# Fitting a helical minibinder to a Maritalea Hpt protein

A protein surface that mixes greasy and charged side chains poses a double problem: a binder has to cover the hydrocarbon without stranding a charge away from water. The target here, an Hpt domain-containing protein from Maritalea, offered such a surface, mostly helical, with leucines and a tryptophan set among acids, amides and lysines. All structures and outcomes below were computed, so they are predictions of binding rather than measurements.

Target sequence: MSDKKENKVAPRLQGEHAVEFYTPRNRLAEVIRPNSGHTLKEMEFAAEQRIRKLGEDYPELVKKAVADMKADLASDAPFKERLDDIFMRAHDLKGQAATFGYKLVGDVGKSLCAAIRAVPDLLEKEQDILQLHINAISWALQHEHDDKVATQKSELINSLHESIKKGL

Starting minibinder: MSEEEIKNMTEEELRKLLIKKMDELIKNDSSNAPLVKSLKKFVEKRIGKFSIKELKPLIAFVSSLKES

Structure prediction before any mutation:
């Protein structure tokens, strides 16, 4: 067989990237040809757009994290695993919040992280506290820039903290 | 309801008012309903322990959520 010779002698397994995804002639031609830049330029544009939107699309990240936390809470996994996942999502939201101008979202996320650290056994017994925090994140996202409720934003956060303390 | 009426209410009257306002929002305000439902669950378990100090801010918060 004249043409099948060595495709298999040059292992590409693996450490690399080269082999199993491109026949050399097609992939090189696509990369080089301006007219066929559809795939590569579209991927580069999508990646660049995604990078730029990470900072401007924080509200979408919050909405997704809230949905994921609700799913975590509803799952059949052991409670400790569900709580760890919820913590991770809340921690990530909190860490990004101030950078993107979402102080209230960050404050609710901080309250949720603090509760998970301080009183995990209470949260297992009273999972309504988790549901309240998760829904408060959604509310905070909706109202972050609503000046008409500024006092009520602080009162919500304070009420969450005081009520957890009294439950202890 | 006016601030003067709230100022003169007993704790039990404030508890009933808070629940009533939350129920009205849950029925009539779909955008706030998820938060208010979870707040109602939290409050109902603990409402007998709440004094005026906790009840007034919660009523103020819930009242501010009404439409417009």
């Amino acid at each position: 067989m004249s043409d099948k010779k060595e495709n298999k002698v040059a292992p590409r397994l693996q450490g690399e990237h080269a082999v199993e995804f491109y026949t050399p002639r097609n992939r090189l031609a696509e990369v080089i040809r301006p007219n066929s830049g559809h795939t590569l330029k579209e991927m580069e544009f999508a990646a660049e757009q995604r990078i730029r939107k990470l900072g401007e699309d924080y509200p979408e990240l919050v909405k997704k994290a809230v949905a994921d936390m609700k799913a975590d809470l509803a799952s059949d996994a052991p409670f400790k695993e569900r709580l760890d996942d919820i913590f991770m999502r809340a921690h990530d939201l909190k860490g990004q919040a101030a950078t993107f101008g979402y102080k209230l979202v960050g404050d609710v996320g901080k309250s949720l992280c603090a509760a998970i650290r301080a009183v995990p056994d209470l949260l297992e017994k009273e999972q309504d506290i988790l549901q309240l925090h998760i829904n408060a994140i959604s509310w905070a996202l909706q109202h972050e820039h609503d000046d008409k409720v500024a006092t009520q934003k602080s009162e919500l956060i304070n009420s969450l903290h005081e009520s957890i303390k009294k439950g202890l | 309801m006016s601030e003067e009426e709230i100022k003169n209410m007993t704790e039990e009257e404030l508890r009933k008012l808070l629940i009533k306002k939350m129920d009205e929002l849950i029925k009539n305000d779909s955008s706030n309903a998820p938060l208010v439902k979870s707040l109602k669950k939290f409050v109902e378990k603990r409402i007998g322990k709440f004094s005026i100090k906790e009840l007034k801010p919660l009523i103020a918060f819930v009242s501010s959520l009404k439409e417009s």

The binder was 68 residues long, and every higher residue number belongs to the target. It met the target through helices 3 and 4. Each trial altered the parent sequence, meaning the best design up to that point.

## Helix 3 and its neighbors

The R46→N variant was predicted to bind less tightly than the starting design. In helix 3, R46 had formed salt bridges with the target's E126 and D128. The variant could not be placed reliably on the target, but a short, neutral asparagine would probably lack both the reach and the charge to engage those acids.

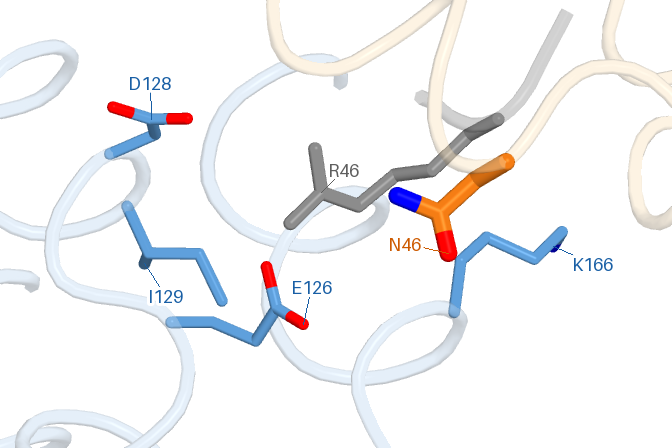
R46→N near target E126 and D128, with the old side chain in gray, the new one in orange and target residues in blue. In every panel, a dashed line is a polar contact in that particular model; the description keeps to bonds found in a majority of the models.

After L39→Y + K45→Y + F61→L, the modelled interface was plausibly less stable. L39 had rested against target L132, K45 had paired with D128, and F61 in helix 4 had covered W139, Q152 and L156. No dependable binding geometry emerged, and with size, shape and charge changing together, no single substitution could be blamed.

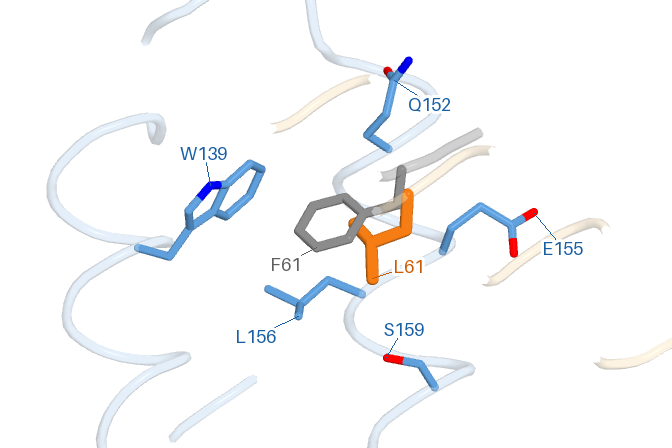
F61→L with target W139, Q152 and L156.

The K49→R substitution enhanced predicted affinity. Near the end of helix 3, the lysine had made no lasting contact, whereas arginine hydrogen-bonded to the backbone of L168, the target's C-terminal residue. Its longer reach and broad array of hydrogen-bond donors may explain the gain. R49 joined the parent sequence.

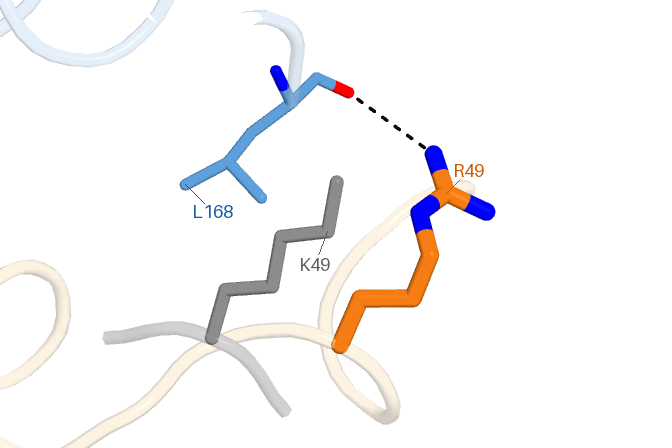
K49→R beside target L168.

Introduced into that parent, S38→P produced a large loss in computed binding. The serine had sat against target L132 and hydrogen-bonded to N135. Proline has neither a hydroxyl nor a backbone NH, so it may have both removed that bond and distorted helix 3, although the variant's placement was too uncertain to tell.

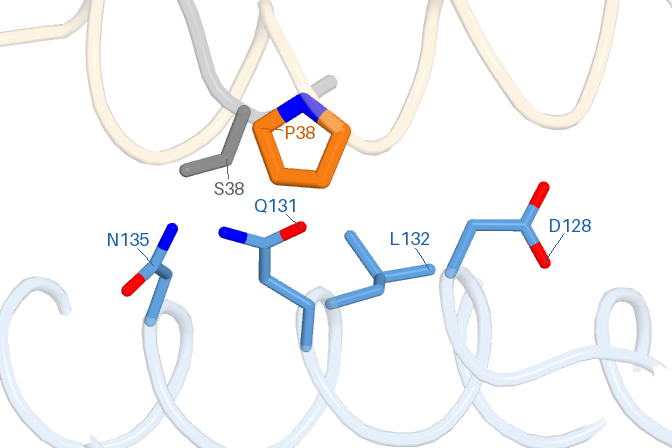
S38→P near target L132 and N135.

## The hydrophobic face and helix 2

The F61→W variant was expected to bind less tightly than the parent sequence. The phenylalanine had by now been lying against target K153 and L156. Tryptophan touched Q152, E155, L156 and S159 and hydrogen-bonded to the Q152 backbone. Elsewhere, the binder's F42 and R49 gained contact with K166, while F42 left L132. The bigger ring may have shifted the binder at a cost that its new contacts did not repay.

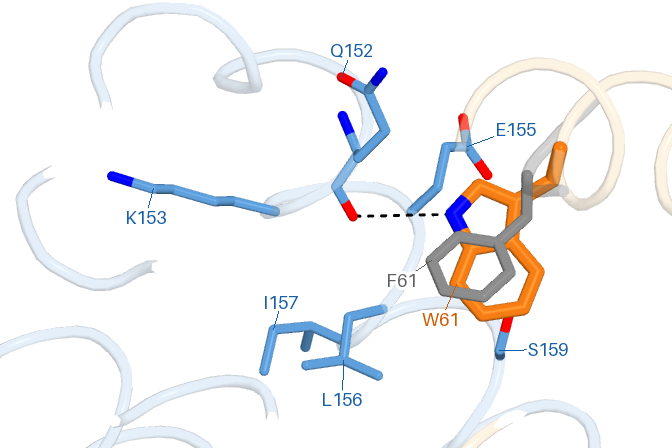
F61→W among target Q152, E155, L156 and S159.

With L35→V, the predicted interface was plausibly less stable. Both side chains touched target A136 and W139 from helix 3, so the contacts gave no explanation. Valine is shorter and less comfortable in a helix, and either property could have mattered.

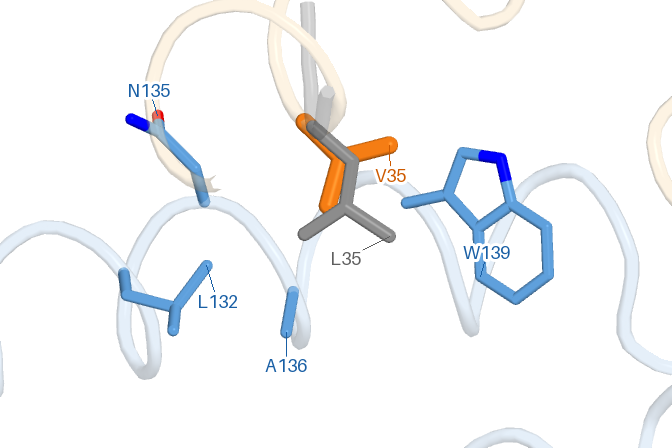
L35→V facing target A136 and W139.

The K21→T substitution raised predicted affinity and was carried forward. Neither residue at this helix 2 position made steady contact with the target, leaving the gain without a direct explanation.

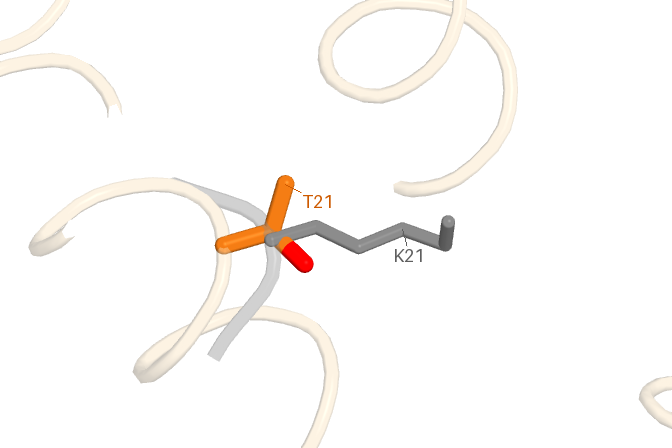
K21→T, with no target residue close enough to be drawn.

## Along helix 3 and the following loop

Together, K41→H + R46→M + E67→Y produced a large drop in modelled binding. K41 had only grazed target D128 and Q131, and E67 had no regular partner. R46, however, had bridged to E126 and D128 while leaning on L168 and hydrogen-bonding to its backbone. Replacing it with uncharged methionine was a likely contributor, but the change was not isolated and the variant had no trustworthy docked position.

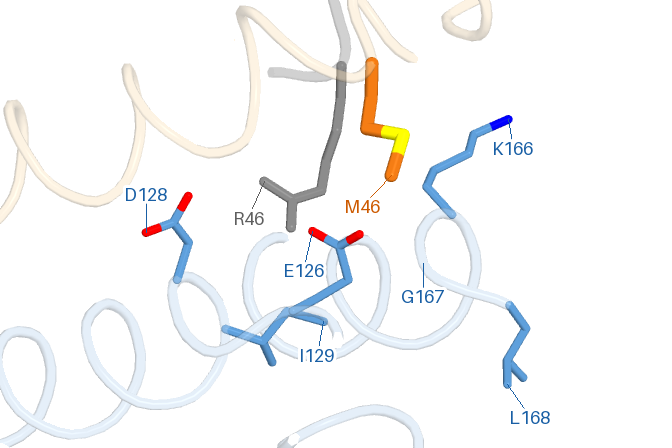
R46→M near target E126, D128 and L168.

The L39→E variant was predicted to bind far less tightly, and its orientation was unresolved. The leucine had made a hydrophobic contact with target L132. A carboxylate there would presumably have to shed water with little to compensate it.

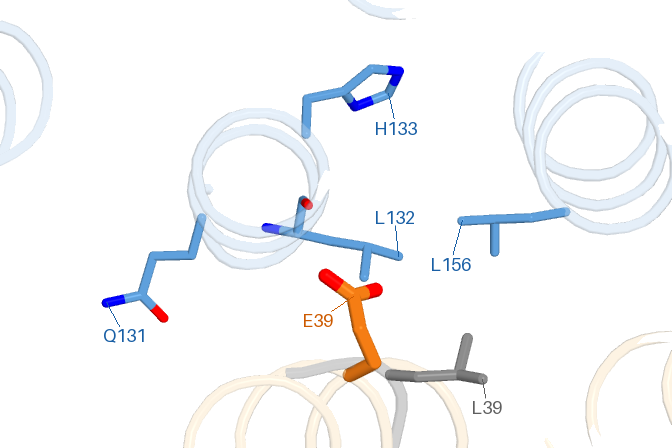
L39→E near target L132, with the variant laid onto the earlier design's pose.

After F50→Y, in the loop following helix 3, the computed interface was plausibly less stable. Phenylalanine had rested on target L168, while tyrosine merely brushed K166. The binder's R49 also lost its packing against L168, and S38 its packing against N135. In this parent, the added hydroxyl seemed to unsettle the fit around the target's tail.

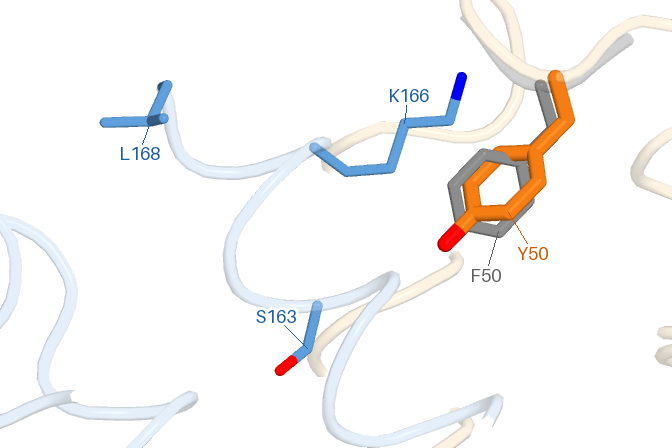
F50→Y near target K166 and L168.

The N32→W substitution sharply reduced predicted affinity. At the start of helix 3, asparagine had hydrogen-bonded to target W139. The model could not settle on a complex for the variant; a bulky indole may have crowded the site as well as removing that bond.

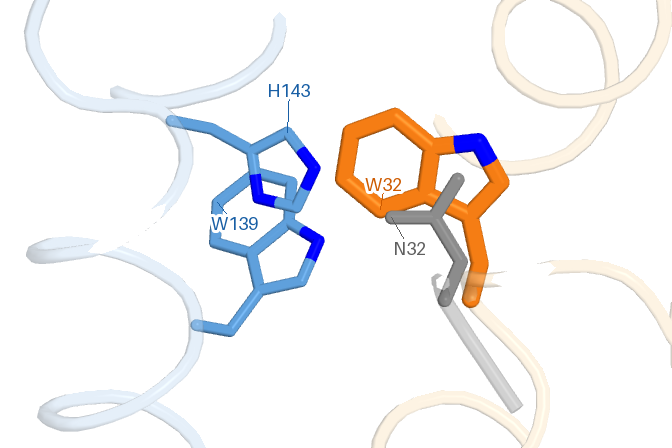
N32→W beside target W139 and H143.

Tried again, now in the parent carrying R49 and T21, R46→N produced a large loss in predicted binding, again with no reliable placement. Here the arginine had engaged target L168 as well as E126 and D128. Every replacement tried at this position removed the positive charge and fared worse, suggesting that the salt bridges helped anchor the binder.

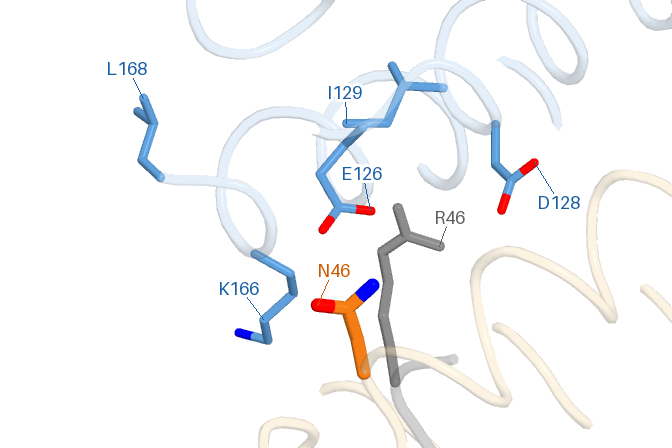
R46→N with target E126, D128 and L168.

## The helix ends and adjoining loops

The N32→S + P34→E + S68→V variant was predicted to bind far more tightly than the parent sequence. S32 kept the hydrogen bond to target W139. P34 had hardly reached N135, whereas E34 lay against it, hydrogen-bonded to it through the binder's backbone and formed a salt bridge with target K70. At the binder's C-terminus, S68 had lacked a steady partner, but V68 nestled against W139, H143, V149 and Q152.

Elsewhere, the binder's S31 gained a hydrogen bond to H143, L35 reached L156 and S38 reached Q131. Packing was lost between S38 and N135, and between F42 and both L132 and L160. A nonpolar valine against aromatic rings and a freed backbone NH at position 34 were both reasonable sources of the gain, but neither was tested alone. All three substitutions were carried forward.

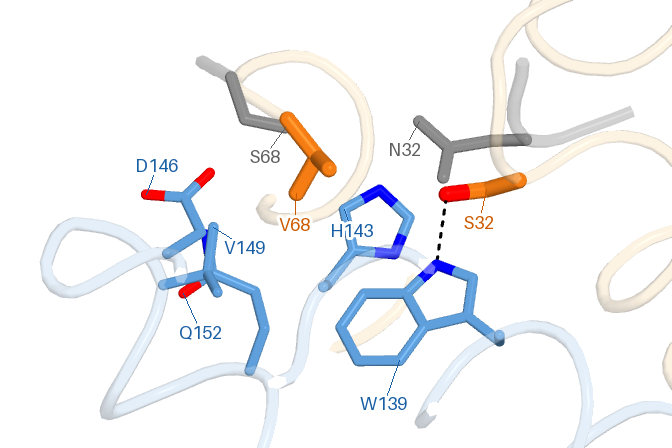
S68→V and N32→S with target W139, H143, V149 and Q152.

After L65→Q, the modelled interface was plausibly less stable. This helix 4 leucine had touched target W139 and Q152. Glutamine stayed against W139 and hydrogen-bonded to it, but lost Q152. Other contacts reshuffled, with the binder's K45 gaining a salt bridge to D128 and E34 losing its backbone bond to N135. Nonpolar cover apparently suited this spot better than an extra hydrogen bond.

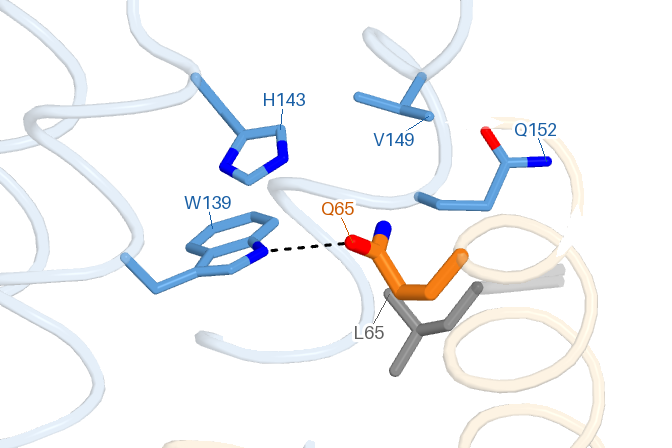
L65→Q near target W139 and Q152.

Retested in the current parent, F50→Y enhanced predicted affinity and was kept. This time phenylalanine had already been resting on target K166 rather than L168. Tyrosine preserved that contact, and the binder's F42 gained one with D128. The reversal suggested that the hydroxyl's effect depended on how the loop sat against the target, though no hydrogen bond from it was seen.

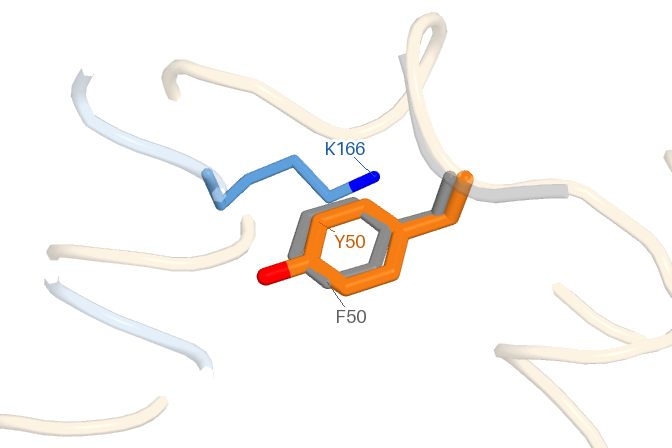
F50→Y against target K166.

## The interface rim and the helical bundle

Introduced into the parent sequence, P57→R produced no net change in computed binding and was not kept. The helix 4 proline had no persistent target contact. Arginine formed a salt bridge with target E155 and touched N158, while the binder's F61 lost S159. A salt bridge at the rim competes with water and may have been worth little.

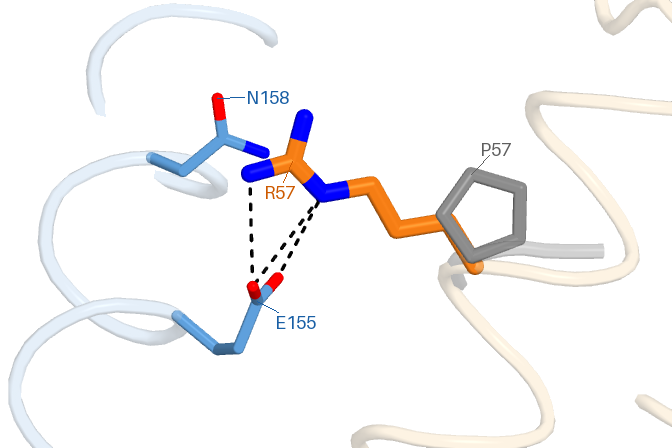
P57→R with target E155 and N158.

The K27→A variant was expected to bind about as tightly as the parent, which stayed unchanged. Neither residue engaged the target from helix 2, consistent with a side chain that contributed little to binding.

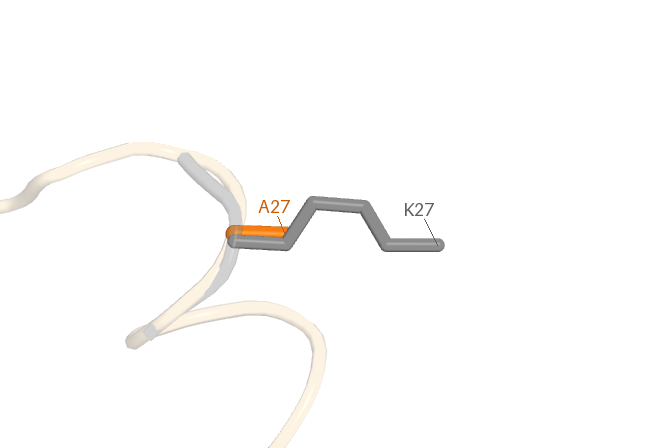
K27→A, with no target residue near enough to be shown.

After M22→A, also in helix 2, the predicted interface was plausibly far less stable. Neither residue had a steady target contact, yet helix 3 changed partners: S38 lost target Q131, K45 lost its salt bridge to E126 and R46 lost K166, while L35 gained N135. Methionine may have supported the bundle that held this helix in position.

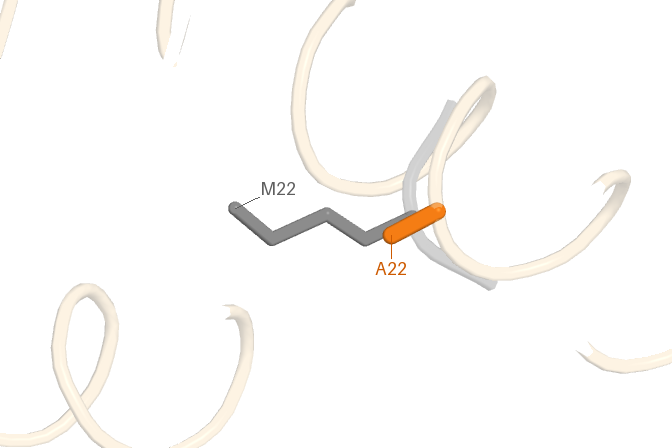
M22→A, with no target residue within drawing range.

The L35→M substitution greatly reduced predicted affinity. Methionine touched the same target residues as leucine, A136, W139 and L156, but the distant R49 lost its hydrogen bonds and packing with K166. Since both shorter valine and flexible methionine had fared worse, leucine's particular shape may have helped seat the whole helix.

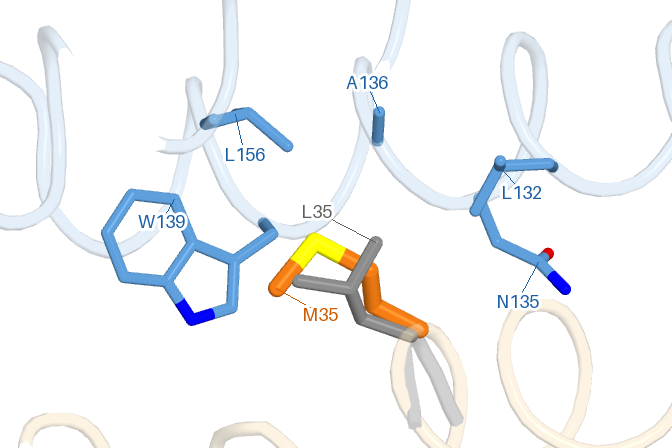
L35→M among target A136, W139 and L156.

## What this target wants

The best design carried K21→T + N32→S + P34→E + K49→R + F50→Y + S68→V. It had a confidently modelled interface and was predicted to bind far better than the starting design.

Final sequence: MSEEEIKNMTEEELRKLLIKTMDELIKNDSSSAELVKSLKKFVEKRIGRYSIKELKPLIAFVSSLKEV

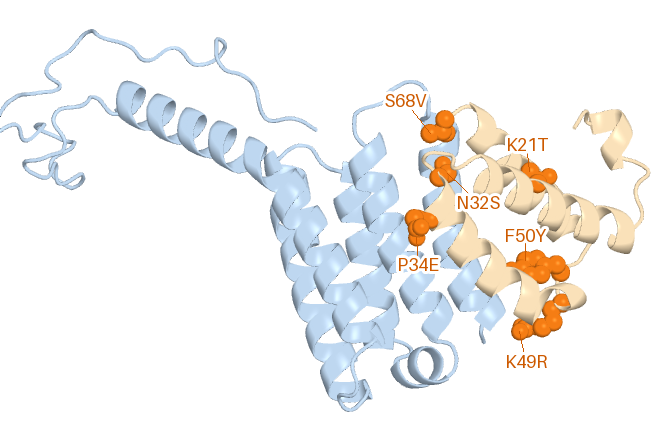
The final complex, with the target in pale blue, the binder in pale orange and side chains that differ from the start as orange spheres.

The predictions favored close-fitting nonpolar side chains over the target's L132, A136, W139 and L156, supplied by the binder's L35, L39, F61 and L65. V68 extended that cover toward H143 and V149, although its benefit was seen only in combination. Small polar residues suited the adjoining hydrogen-bond sites, with S31 meeting H143, S32 meeting W139 and S38 meeting N135.

At the other end of helix 3, the predictions favored arginine at 46 against the target's E126 and D128, and arginine at 49 toward the backbone of its tail. The aromatic residues at binder positions 42 and 50 lay against target K166, with tyrosine preferred at 50 only in the later parent.

The computed results argued against removing the charge at binder position 46, putting proline at 38, adding bulk at 32 or 61, making 39 or 65 polar, and reshaping L35. They also favored keeping M22, even though it had no steady contact with the target.